# Side-chain swaps in an antibody Fv against a Paracoccaceae protein

The starting design was an antibody Fv set against a regulator of ribonuclease activity B domain-containing protein from Paracoccaceae, on a patch of helices and adjoining loops. All structures and binding effects described here came from computation, not measurement.

Target sequence: MDLKQQKAETEQVFREIQSMESLPEKACINFQFVTDEPKADWDGFTEAAEAAGYTVEWYEADDEDDEDCLEITTGPVVLTFENLWAEEEKLTLMAAIYGFIADGWGFFEEE

Starting design: VH: QVQLVQSGAEVKKPGASVKVSCKASGYDFGPWKLHWVRQAPGQGLEWMGYIINHFEQVKYNEKFKGKATMTSDTSASTAYMELSSLRSDDTAVYYCARELQPRGPFAYWGQGTTVTVSS VL: DIVMTQSPSTLSASVGDRVTITCKASQSISIIVAWYQQKPGKAPKLLISDASTLQSGVPSRFSGSGSGTEFTLTISSLQPDDFATYFCQQYIKAPTTFGQGTKLEIK

Residues were numbered sequentially along each chain, without an antibody numbering scheme. CDR-H2 lay along the helices: heavy Ile52 rested on target Ile97, and heavy Phe55 covered target Leu93, Met94 and Ile97. Heavy Gln57 hydrogen-bonded to the backbone of target Ala48, and heavy Lys59 formed a salt bridge with target Glu47. Heavy Arg103 of CDR-H3 spanned the target's Glu37–Lys39 loop and Ala96–Gly99 segment. Light Ile32 and Tyr91 met target Lys39, and light Ile92 met target Pro38.

Each mutant was built on, and compared with, the best design up to that point, called the reference.

## Heavy G104Y

The heavy G104Y mutation was predicted to leave affinity about unchanged. In CDR-H3, Gly104 had only grazed target Lys39, whereas tyrosine hydrogen-bonded to it. Light Asp50 also gained a salt bridge to that lysine, and heavy Tyr50 a hydrogen bond to target Tyr98. Polar groups must shed water to pair, which may have cancelled the benefit. The swap was not kept.

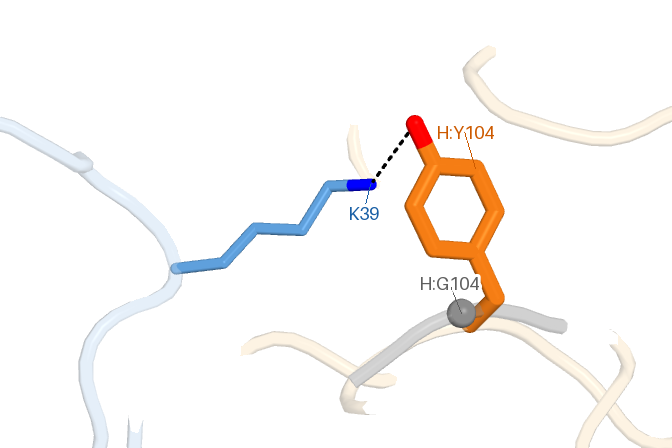
Heavy G104Y beside target Lys39, with the old side chain in gray, the new one in orange and the target in blue. Dashes in these pictures mark polar contacts in a single prediction; a bond that most other predictions lack is treated as absent in the text.

## Heavy Y50M

The heavy Y50M variant was expected to bind far more weakly than the reference. Tyr50, in CDR-H2, had made only slight contact with target Asp41 and Tyr98, yet with methionine the complex could not be modelled reliably. Such sparse contacts did not explain the loss, though the rigid ring may have supported neighboring side chains. Tyrosine stayed.

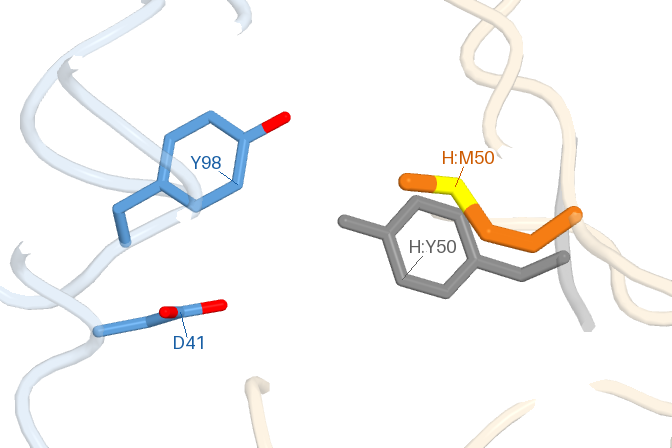
Heavy Y50M with target Asp41 and Tyr98.

## Heavy R103L

For heavy R103L, the prediction was an improvement. Arginine had formed a salt bridge with target Glu37, hydrogen-bonded to the backbone of target Ala96 and Ile97, and leaned on target Gly99. Leucine gave these up but preserved the backbone hydrogen bond to target Lys39 and the packing against Lys39 and Tyr98. Heavy Lys33 also settled against target Ile97.

The site apparently valued nonpolar packing above arginine's polar network, perhaps because a long, charged side chain is costly to immobilize and strip of water. This mutant became the reference.

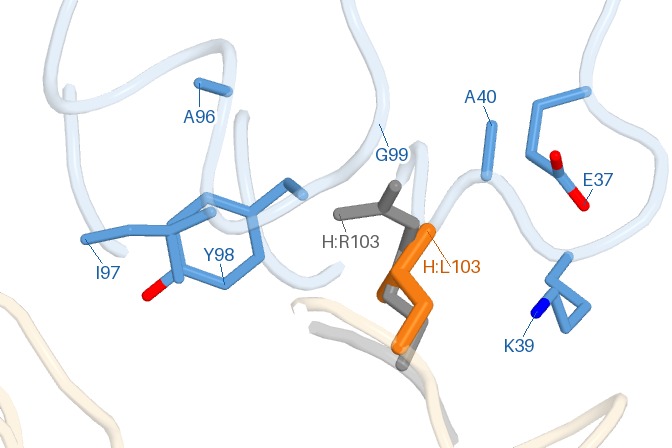
Heavy R103L among target Glu37, Lys39, Ala96, Ile97, Tyr98 and Gly99.

## Light I92F

In comparison to the reference, the binder carrying light I92F showed no real change in computed affinity. Ile92, in CDR-L3, now lay against target Lys39, and phenylalanine lay against target Pro38 instead. One nonpolar contact seemed to have replaced another of similar worth, and isoleucine was retained.

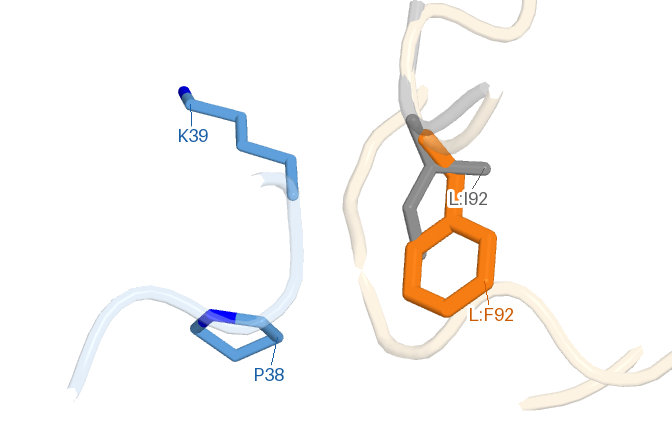
Light I92F next to target Pro38 and Lys39.

## Heavy G104A

Relative to the reference, heavy G104A was predicted to bind about the same. Glycine's faint touch on target Lys39 gave way to no lasting contact. Heavy Tyr50 gained a hydrogen bond to target Tyr98 and light Asp50 a salt bridge to target Lys39, but heavy Leu103 lost its backbone hydrogen bond to that lysine. Gains and losses plausibly balanced, and glycine remained.

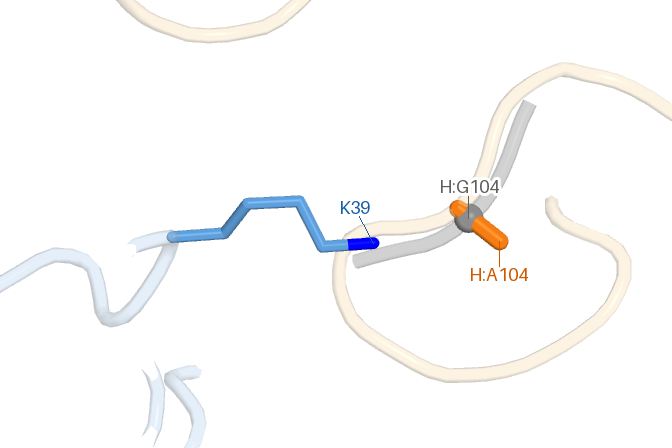
Heavy G104A near target Lys39.

## Heavy G104T/light I92F

For heavy G104T/light I92F, the computed verdict was neutral. Both original residues had touched target Lys39, the glycine only lightly, and neither replacement held a persistent contact. Light Tyr91 also left that lysine, while light Asp50 formed a salt bridge with it. The result suggested that neither swapped position bore much of the interface. Neither swap was carried forward.

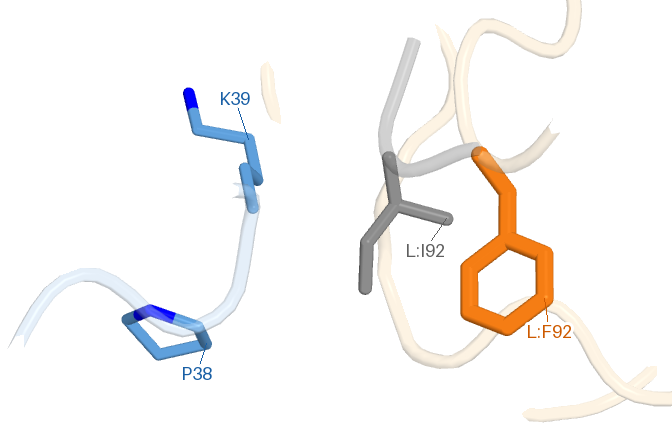
Light I92F, from the paired swap, with target Pro38 and Lys39.

## Heavy Y50F/light I32K

The heavy Y50F/light I32K mutations severely compromised predicted affinity. Heavy Tyr50 had skimmed target Asp41 and Tyr98, and light Ile32, in CDR-L1, had rested on target Pro38 and Lys39. No dependable binding arrangement emerged for the mutant.

Phenylalanine removed a hydroxyl capable of hydrogen bonding, while lysine brought a positive charge near target Lys39. Either could have done the harm, and the pairing left their effects inseparable. Both were dropped.

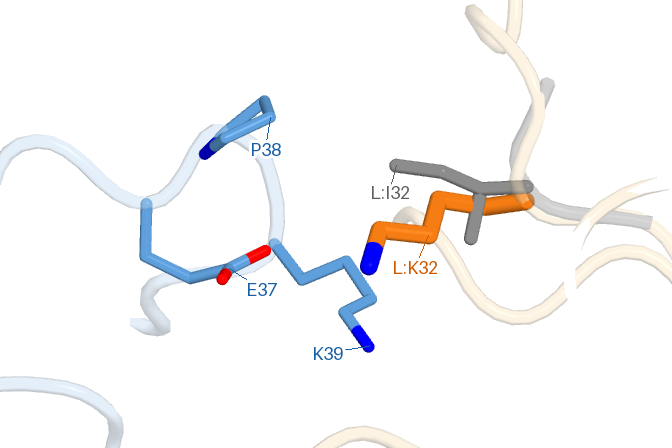
Light I32K, overlaid on the reference pose, with target Glu37, Pro38 and Lys39.

## Light I32Y

The light I32Y variant was expected to bind more strongly than the reference. Tyrosine met the same target residues as isoleucine, Pro38 and Lys39, so the gain presumably came from a better fit. An aromatic face is well suited to lying against a proline ring or the methylene groups of lysine. The swap joined heavy R103L in the reference.

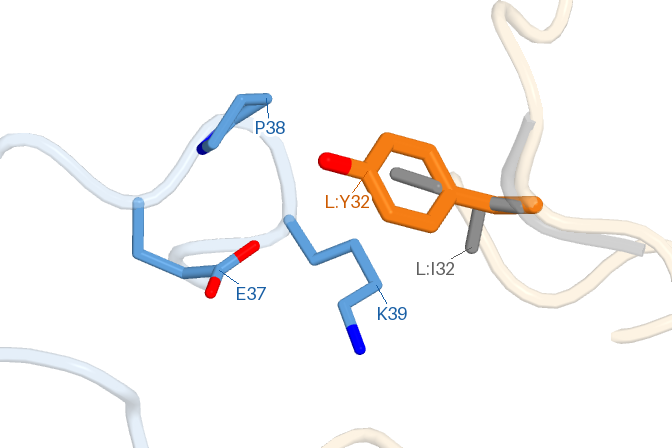
Light I32Y alongside target Glu37, Pro38 and Lys39.

## Heavy L103G

For heavy L103G, the prediction was a major setback. In the current reference, leucine nestled against target Glu37, Lys39 and Tyr98, with its backbone hydrogen-bonded to Lys39. The glycine mutant could not be placed on the target with confidence. Removing the side chain probably left a gap and loosened CDR-H3, and the swap was discarded.

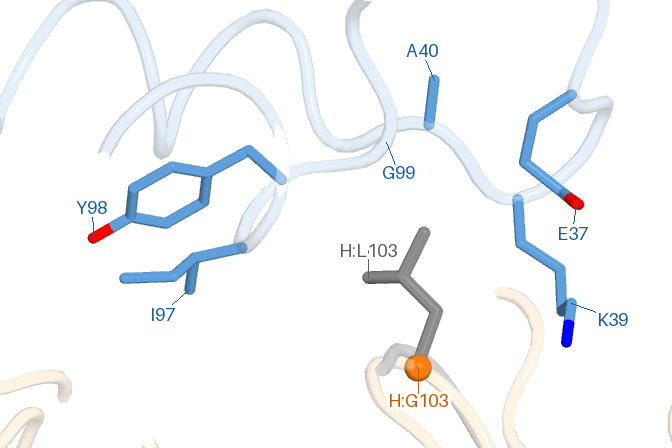
Heavy L103G, overlaid on the reference pose, with target Glu37, Lys39, Ile97 and Tyr98.

## Heavy L103H

In comparison to the reference, the binder carrying heavy L103H showed a large loss of modelled affinity. No trustworthy complex was obtained, so histidine's contacts were unknown. Its flat, polar ring may have been unable to reproduce the aliphatic packing that both leucine and arginine offered to target Lys39 and Tyr98. Leucine was kept.

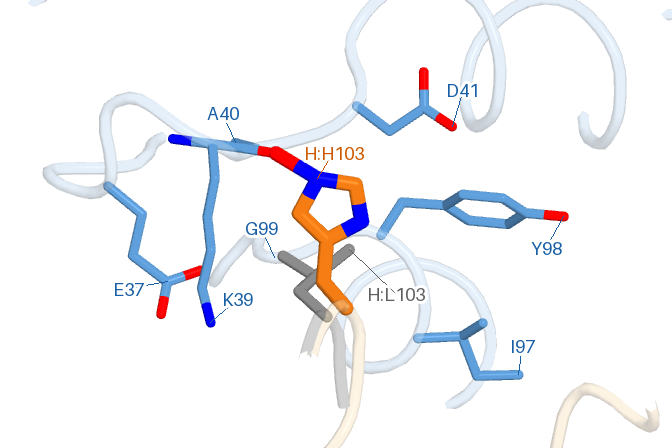
Heavy L103H amid target Glu37, Lys39, Asp41, Ile97 and Tyr98.

## Heavy L103D

Relative to the reference, heavy L103D was predicted to bind far worse. Its position on the target was again uncertain. Aspartate branches much as leucine does, but it would have put a carboxylate near target Glu37 and the backbone carbonyls that arginine once engaged. Repulsion and lost nonpolar packing were likely causes. The reference stood.

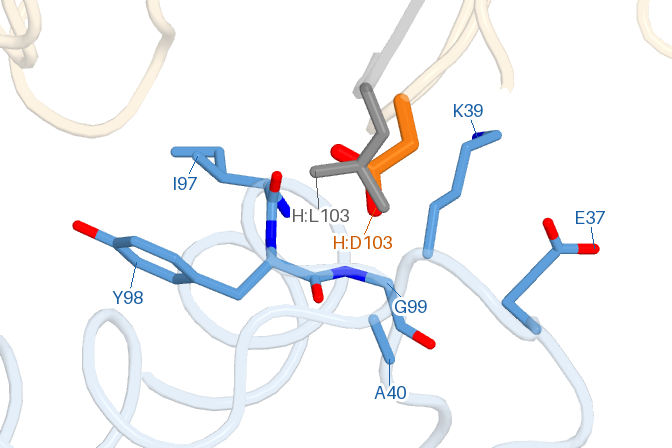
Heavy L103D with target Glu37, Lys39, Ile97, Tyr98 and Gly99.

## Heavy Y50L

For heavy Y50L, the computed verdict was strongly unfavorable. Tyrosine's glancing contacts with target Asp41 and Tyr98 gave way to a complex too uncertain to interpret. Together with the methionine mutant, this implied that hydrophobicity alone was insufficient, and that the ring, its hydroxyl or both mattered. Tyrosine was retained.

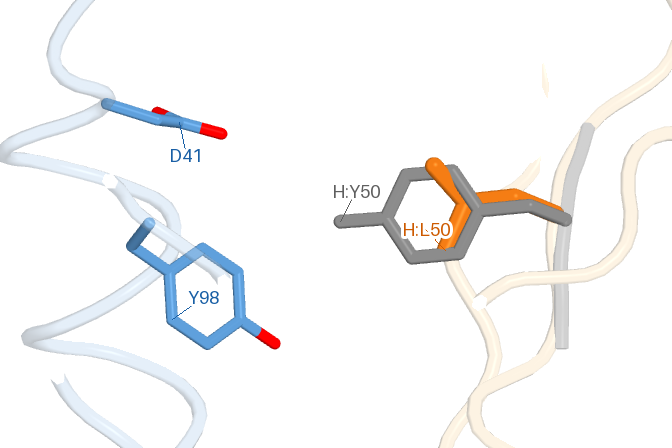
Heavy Y50L, overlaid on the reference pose, with target Asp41 and Tyr98.

## Light Y91E

The light Y91E mutation was predicted to spare affinity without improving it. Tyr91, in CDR-L3, had pressed against target Lys39, and glutamate formed a salt bridge with it instead, while light Ile92 picked up packing on the same residue. Lysine offers both a hydrocarbon stem and a charged tip, and engaging either seemed about equally useful here. The swap was not adopted.

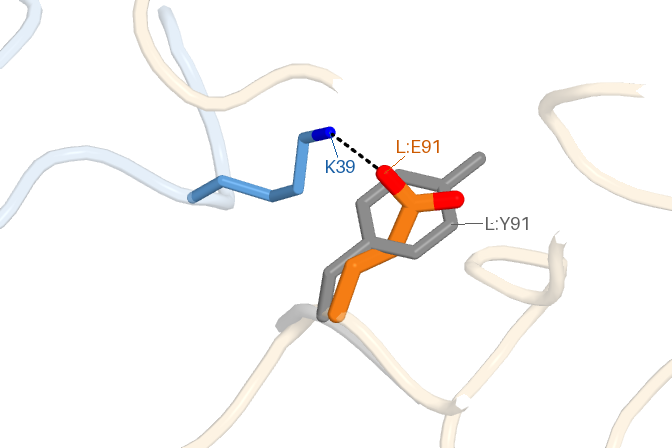
Light Y91E beside target Lys39.

## Light Y91W

The light Y91W variant was expected to bind more weakly than the reference. Tryptophan lay against target Lys39 just as tyrosine had, so the contacts did not account for the difference. The larger indole may have crowded a space that accommodated tyrosine or glutamate. Tyrosine stayed.

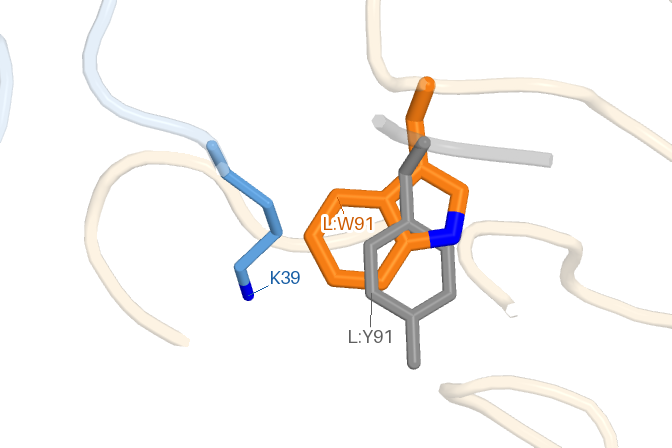
Light Y91W beside target Lys39.

## Heavy P31L

For heavy P31L, the prediction was an improvement. Pro31, in CDR-H1, had brushed target Ile97, and leucine reached target Leu93 as well, although both contacts were slight. They explained the gain only in part: leucine may have extended the cover over this hydrophobic helix face, or removing proline may have let the loop relax. The swap entered the reference.

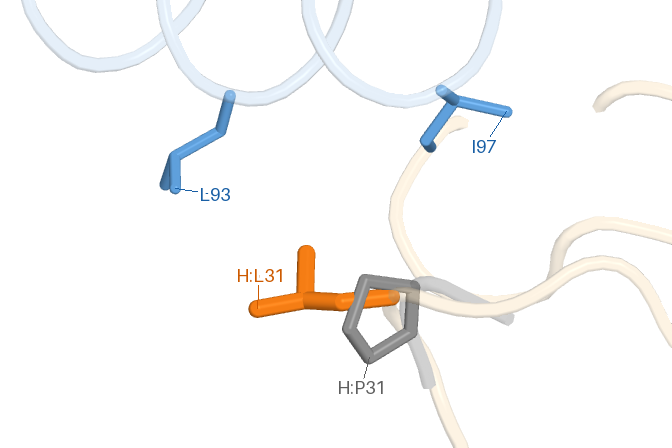
Heavy P31L near target Leu93 and Ile97.

## Heavy Q57V/light A94T

In comparison to the reference, the binder carrying heavy Q57V/light A94T showed a gain in predicted affinity. In CDR-H2, valine maintained glutamine's packing against target Ala48. In CDR-L3, threonine just reached target Asp41, where alanine had made no stable contact. Target Tyr98 also gained packing from heavy Lys33 and a hydrogen bond from heavy Tyr50.

Compact, nonpolar valine plausibly suited the target's alanine, and threonine's hydroxyl its aspartate, but neither swap was tested alone. Both were carried forward.

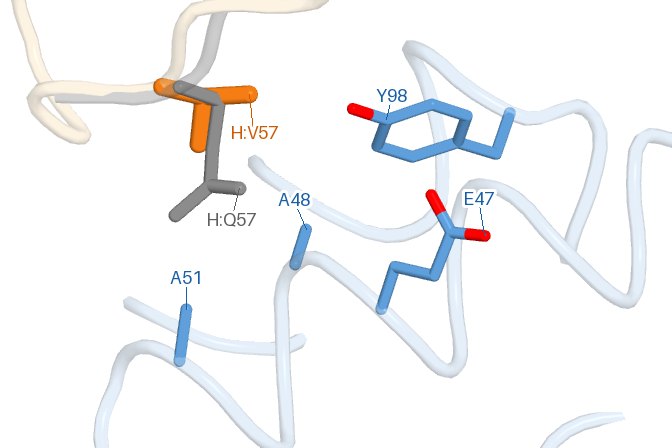
Heavy Q57V with target Glu47, Ala48, Ala51 and Tyr98.

## Heavy P31L/Q57V/R103L with light I32Y/A94T

The best design overall combined these five swaps. It was predicted to bind far better than the starting design, and its interface was modelled with confidence.

Final design: VH: QVQLVQSGAEVKKPGASVKVSCKASGYDFGLWKLHWVRQAPGQGLEWMGYIINHFEVVKYNEKFKGKATMTSDTSASTAYMELSSLRSDDTAVYYCARELQPLGPFAYWGQGTTVTVSS VL: DIVMTQSPSTLSASVGDRVTITCKASQSISIYVAWYQQKPGKAPKLLISDASTLQSGVPSRFSGSGSGTEFTLTISSLQPDDFATYFCQQYIKTPTTFGQGTKLEIK

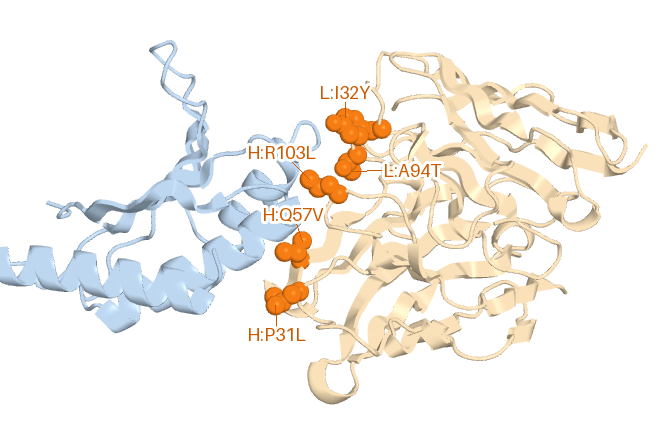
The whole final complex, with the target in pale blue, the binder in pale orange and the side chains that differ from the start as orange spheres.

On the target's helices, the predictions favored a largely nonpolar cover. Heavy Leu31, Ile52 and Phe55 shared the surface formed by target Leu93, Met94, Ile97 and Tyr98, helped by heavy Lys33. Heavy Val57 sat on target Ala48, beside the salt bridge from heavy Lys59 to target Glu47. Heavy positions 33, 52, 55 and 59 were never varied, so their roles rested on modelled contacts alone.

The clearest preferences lay around target Lys39 and Tyr98. The predictions favored aliphatic leucine at heavy 103 to contact both, tyrosine at light 32 to cover target Pro38 and Lys39, and tyrosine at heavy 50, which hydrogen-bonded to target Tyr98 in the final model. Light 91 accepted tyrosine or glutamate, while the swaps tried at heavy 104 and light 92 made little difference, even when they added polar bonds.

The predictions argued against glycine, histidine or aspartate at heavy 103, methionine or leucine at heavy 50, tryptophan at light 91, and the combination of heavy Phe50 with light Lys32. On the whole, they favored well-fitted nonpolar and aromatic packing over additional hydrogen bonds and salt bridges.